# A Minibinder at the Surface of a Mycobacterial Carbonic Anhydrase

A surface that mixes aliphatic side chains with histidines, amides and an arginine poses a chemical problem: its partner must displace water from the nonpolar groups without stranding the polar ones. The target here, a carbonic anhydrase from the Mycobacteriaceae, presented such a surface, formed from helical segments and neighboring loops.

Target sequence: MNSFLATDTTAHPDALYLTCSDWPVGPPAATGALCTIRNVGNLVPTDPAEGSVDAALDFALNELRVRSIVVCGHSGCGAMAALLSESIDAPTSPVGRWLDNARDTLVAYRDHHLARVGAAASGFSQADQLAVVNVVIQVERLVRHPILVAAAVSGRLRVAGTFYSTDTGCLHEVSANGIPAPGPL

Starting binder sequence: SGARWVKRTLQEVVALLRRLKRSDALKRLNRLFTELFDALEAGEPDSEIIRILRQIAKVFRDEAEEKGSEYAARMYELVEKLIRFYEAR

The binder was a helical protein of 89 residues, so every residue numbered above 100 below belongs to the target. All structures and effects on binding were computed from modelled interfaces, and none was measured. Each mutant was compared with its parent, the best design up to that point.

## Behind the binding face

Applied to the starting binder, Met75 to Ala was predicted to be highly beneficial for binding. Neither side chain at this helix 4 position kept contact with the target, so the effect was presumably indirect, perhaps through the way the helices settled together. On helix 1, Gln11 and Val14 came to rest against target Ala121, and Arg18 gained a hydrogen bond to the backbone of target Ile179, while Asp38 on helix 2 lost one to target Gln129. The mutation was carried forward.

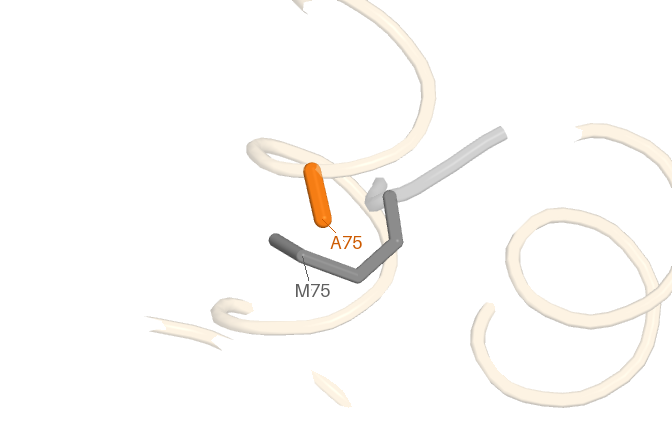
Met75 to Ala, with the old side chain gray and the new one orange; target residues, blue in the close-ups, are too distant to appear here. These views use one predicted model apiece and draw its polar contacts as dashes; the text follows the consensus of the predictions, so the two can differ.

## The far end of helix 2

Introducing Phe37 to Val and Asp38 to Glu together lowered predicted binding sharply. In the parent, Phe37 covered target Ala120 and Ala121, while Asp38 formed a salt bridge with target Arg116 and a hydrogen bond with target Gln126. The mutant could not be placed reliably on the target and was set aside. Losing the ring, lengthening the acid or both may have been responsible.

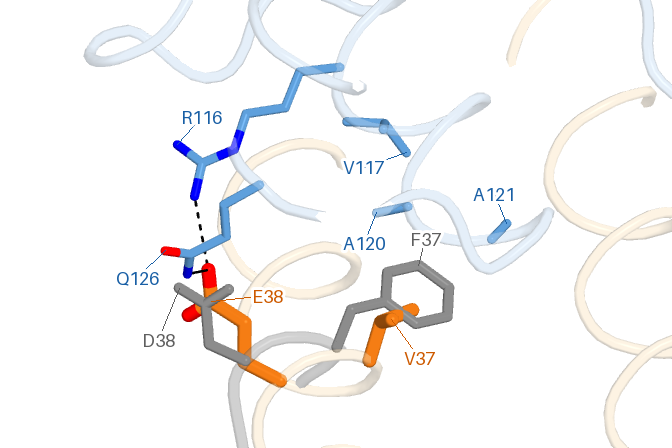
Phe37 to Val and Asp38 to Glu, with target Arg116, Ala120, Ala121 and Gln126.

The Glu41 to Gln mutant's modelled grip was about as tight as the parent's. The glutamate had no lasting target contact, and the glutamine only grazed target Phe124 and Gln129. Charge apparently mattered little at this fringe, and the parent was retained.

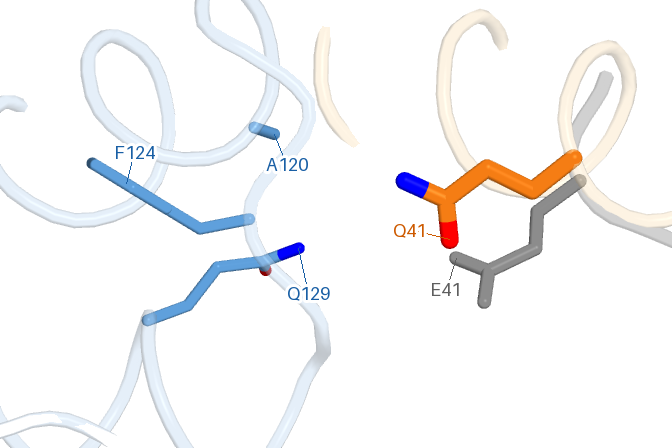
Glu41 to Gln, with target Ala120, Phe124 and Gln129.

## Helix 1 and the target's tail

Glu12 to Lys was predicted to be neutral for binding and was not kept. The glutamate had leaned against target Leu185, the last residue of the chain shown, whereas the lysine merely brushed it. Tolerance of a reversed charge suggested that position 12 had no important electrostatic partner.

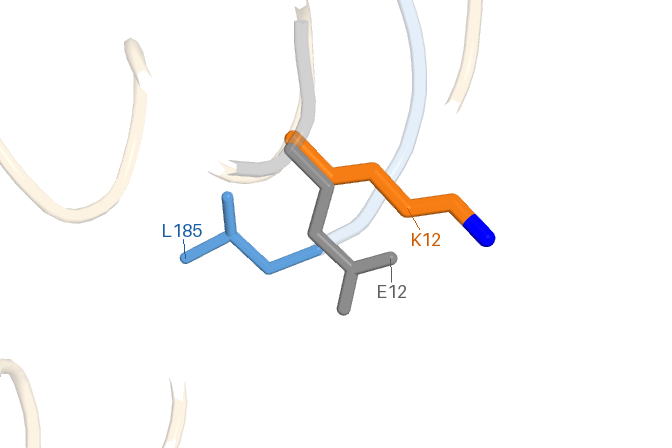
Glu12 to Lys, beside target Leu185.

Introducing Glu12 to Arg with Arg18 to Ser raised predicted binding, and this mutant became the parent. Arg12 only skimmed target Leu185. Arg18 had lain against target Leu114 and hydrogen-bonded to the backbone of target Asn177 and Ile179, whereas serine scarcely reached Leu114 and Asn177. Elsewhere, binder Lys7 met target Ser122, Gln11 lost a hydrogen bond to the backbone of target Ala121, and Thr34 drew away from target Arg116. These changes, mostly losses, did not explain the improvement, and neither mutation was tested alone.

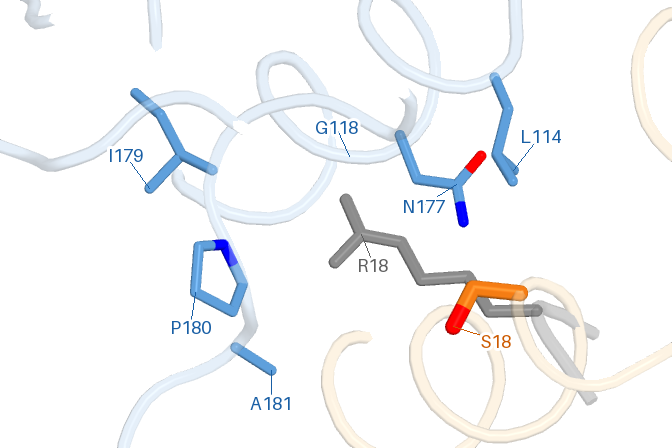
Arg18 to Ser, with target Leu114, Asn177 and Ile179 among its neighbors.

## Around target Leu114

The Leu26 to Phe mutant's computed grip was tighter than before, and the mutation was kept. Leucine at this helix 2 position had made no persistent target contact, but phenylalanine reached target Leu114, probably shielding more of its nonpolar surface from water. Binder Gln11 regained its hydrogen bond to the target Ala121 backbone, Thr34 returned to target Arg116, and the loop residue Arg22 formed a hydrogen bond with target Asn177.

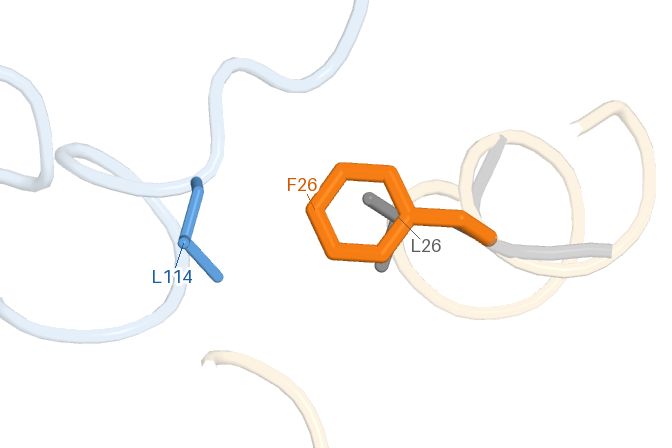
Leu26 to Phe, beside target Leu114.

Applied together on helix 1, Ala15 to His and Ser18 to Ile were predicted to be detrimental to binding. Ala15 had lightly touched target Ala181 and Leu185, as Ser18 had target Leu114. In the mutant, His15 pressed against Ala181, Ile18 against Leu114 and Asn177, and Arg12 against Leu185. The added contact did not account for the decline, although bulkier groups may have crowded this edge or deprived polar atoms of water. Both mutations were discarded.

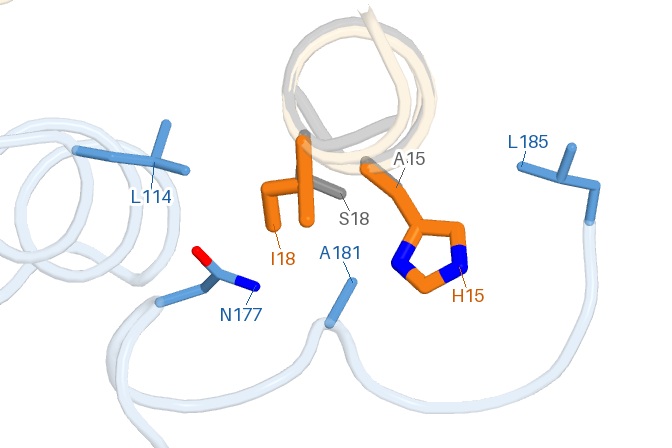
Ser18 to Ile and Ala15 to His, with target Leu114, Asn177, Ala181 and Leu185.

## Across the face of helices 1 and 2

Introducing Thr34 to Tyr greatly lowered predicted binding. This helix 2 threonine had fitted against target His112 and Arg116 and formed a hydrogen bond with the histidine. With tyrosine, no trustworthy bound arrangement emerged. Tyrosine also has a hydroxyl, but carries it beyond a rigid ring that was probably too large for the space. Threonine stayed.

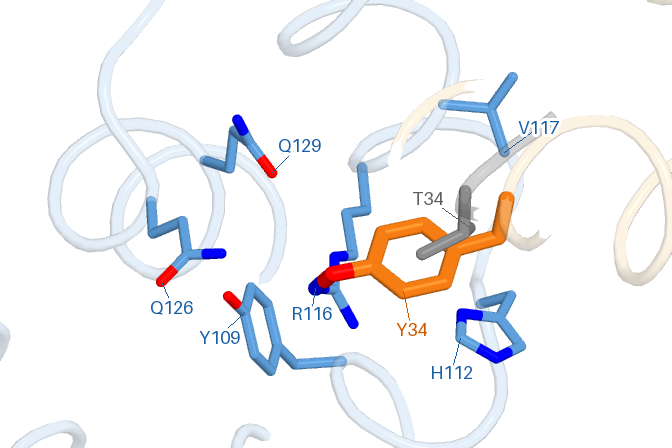
Thr34 to Tyr, with target residues including His112, Arg116 and Val117.

The mutant combining Arg12 to Pro with Tyr71 to Ala had a far looser modelled grip and was rejected. Arg12 had grazed target Pro184 and Leu185, and Tyr71 on helix 4 had grazed Leu185; neither replacement maintained a contact. Binder Gln11 lost both its hydrogen bond and its packing with target Ala121, and Val14 left target Val117. New hydrogen bonds from Lys7 to the target Ala121 backbone and from Asp38 to target Gln129 did not compensate, nor did contact between Glu41 and target Gly123. Proline, lacking an amide hydrogen, may have distorted helix 1, but removing the tyrosine ring could also have disturbed the fold.

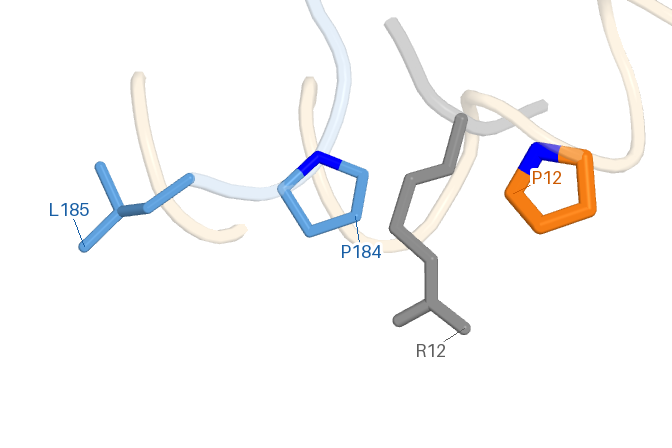
Arg12 to Pro, with target Pro184 and Leu185.

Val14 to Lys was predicted to be severely detrimental to binding. The valine, on helix 1, had nestled against target Val117 and Ala121, whereas the mutant's position on the target was uncertain. A long, charged side chain would probably pay heavily for shedding water against these nonpolar residues. The parent was unchanged.

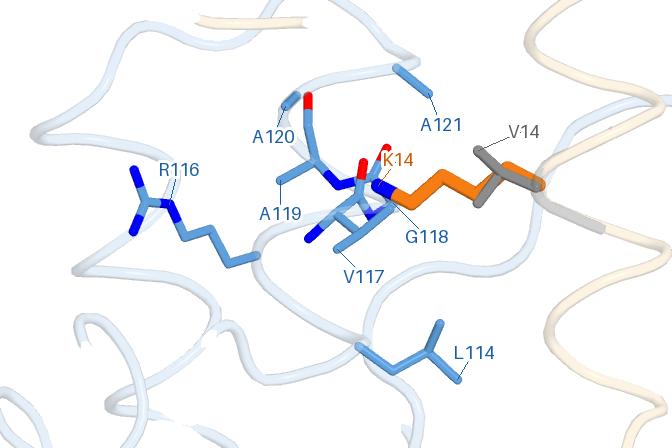
Val14 to Lys, superimposed on the parent's pose, with target residues including Leu114, Val117 and Ala121.

Introducing Val14 to Tyr lowered expected binding steeply, and this mutation was dropped too. No dependable complex was obtained to show what replaced the valine's contacts with target Val117 and Ala121. Because tyrosine is uncharged, charge alone could not explain both results at position 14. A need for a compact, nonpolar side chain would fit both.

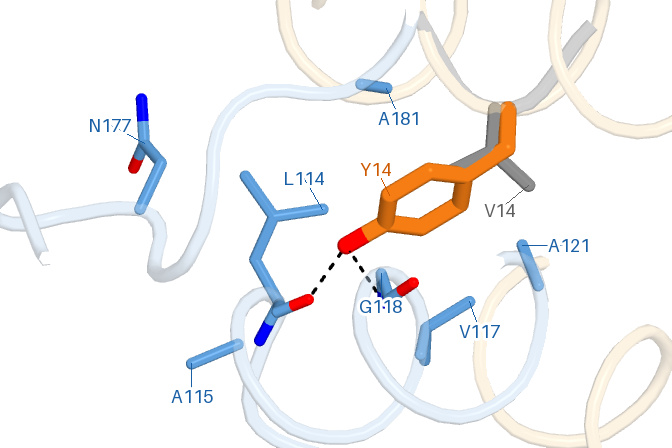
Val14 to Tyr, with target residues including Leu114, Val117, Gly118 and Ala121.

The Thr34 to Glu mutant's predicted grip was far looser than before. An acid might seem suited to target His112 and Arg116, which threonine had touched, yet the mutant had no well-defined binding mode and was not kept. Together with the tyrosine result, this suggested that position 34 depended on a short side chain with the geometry to hydrogen-bond at close range.

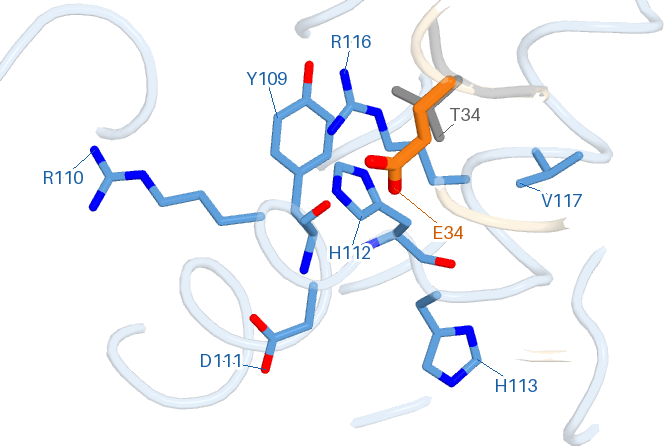
Thr34 to Glu, superimposed on the parent's pose, with target residues including His112, His113 and Arg116.

## The supporting helices

Applied together, Ser47 to Glu on helix 3 and Arg74 to Lys on helix 4 were predicted to be neutral for binding. Neither position consistently engaged the target before or after mutation, which probably explained the tolerance. The parent was retained.

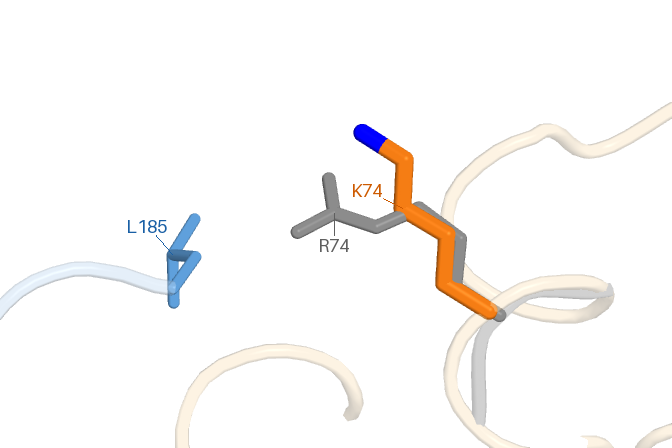
Arg74 to Lys, with target Leu185.

## Along the target from His112 to Ala121

Introducing Arg12 to Phe with Phe37 to Val greatly lowered computed binding, and neither was kept. Phe12 settled against target Pro184, which arginine had only brushed. Val37 still touched target Ala120 but, unlike phenylalanine, missed Ala121. Binder Val14 also lost Ala121, Gln11 exchanged its hydrogen bond to that residue's backbone for one to target Ser122, and Asp38 lost its bond to target Gln126. Both mutants containing Val37 thus fared badly, implicating the missing ring, although that mutation was never isolated.

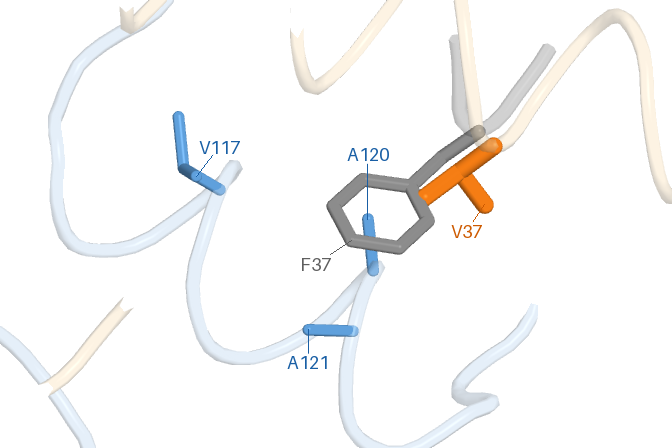
Phe37 to Val, with target Val117, Ala120 and Ala121.

The Asn30 to Tyr mutant's modelled grip was much looser than the parent's. Asparagine, on helix 2, had hydrogen-bonded to the backbone of target His112 while touching that residue and target Val117. Tyrosine lay against target His112 and Leu114 without the hydrogen bond, and binder Phe26 lost its contact with Leu114. The new ring seemed to sacrifice a polar anchor while displacing a useful neighbor, and it was not adopted.

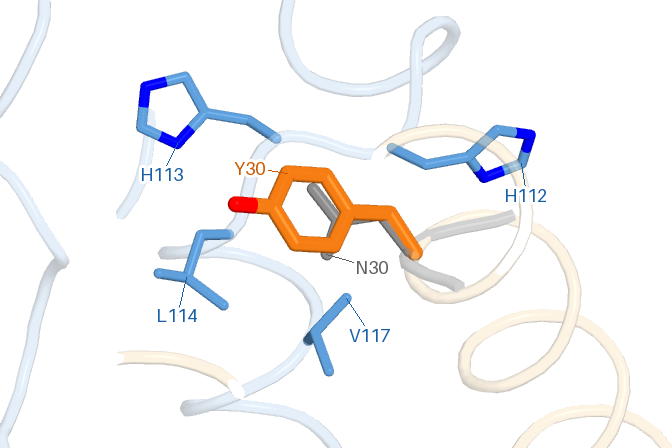
Asn30 to Tyr, with target His112, His113, Leu114 and Val117.

## The interface as a whole

The best design carried Glu12 to Arg, Arg18 to Ser, Leu26 to Phe and Met75 to Ala. Its interface was modelled with confidence, and it was predicted to bind far better than the starting design.

Final binder sequence: SGARWVKRTLQRVVALLSRLKRSDAFKRLNRLFTELFDALEAGEPDSEIIRILRQIAKVFRDEAEEKGSEYAARAYELVEKLIRFYEAR

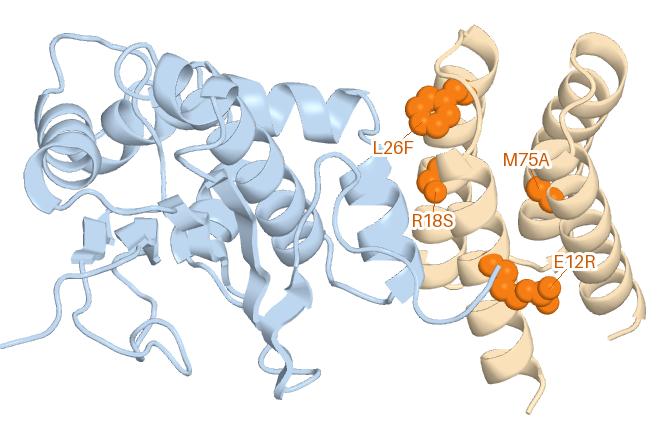
The final complex, with the target pale blue, the binder pale orange and the side chains that differ from the start as orange spheres.

The predictions favored a binder whose first two helices covered the target's nonpolar strip of Leu114, Val117, Ala120 and Ala121. This called for a compact valine at binder position 14, a phenylalanine at 26 and probably another at 37, supported by Leu17 and Phe33. Polar side chains bordered the strip: short hydrogen-bonding ones at 30 and 34 for target His112, Asp38 for target Arg116 and Gln126, Gln11 for the target Ala121 backbone, and Arg22 for target Asn177. Behind the face, alanine was preferred to methionine at 75.

The predictions tolerated the charge changes tried at peripheral positions 12, 41 and 47. They disfavored long, charged or aromatic replacements at 14 and 34, and a tyrosine at 30. Less certainly, because the mutations came in pairs, they argued against shrinking Phe37, placing proline in helix 1, or enlarging positions 15 and 18 together.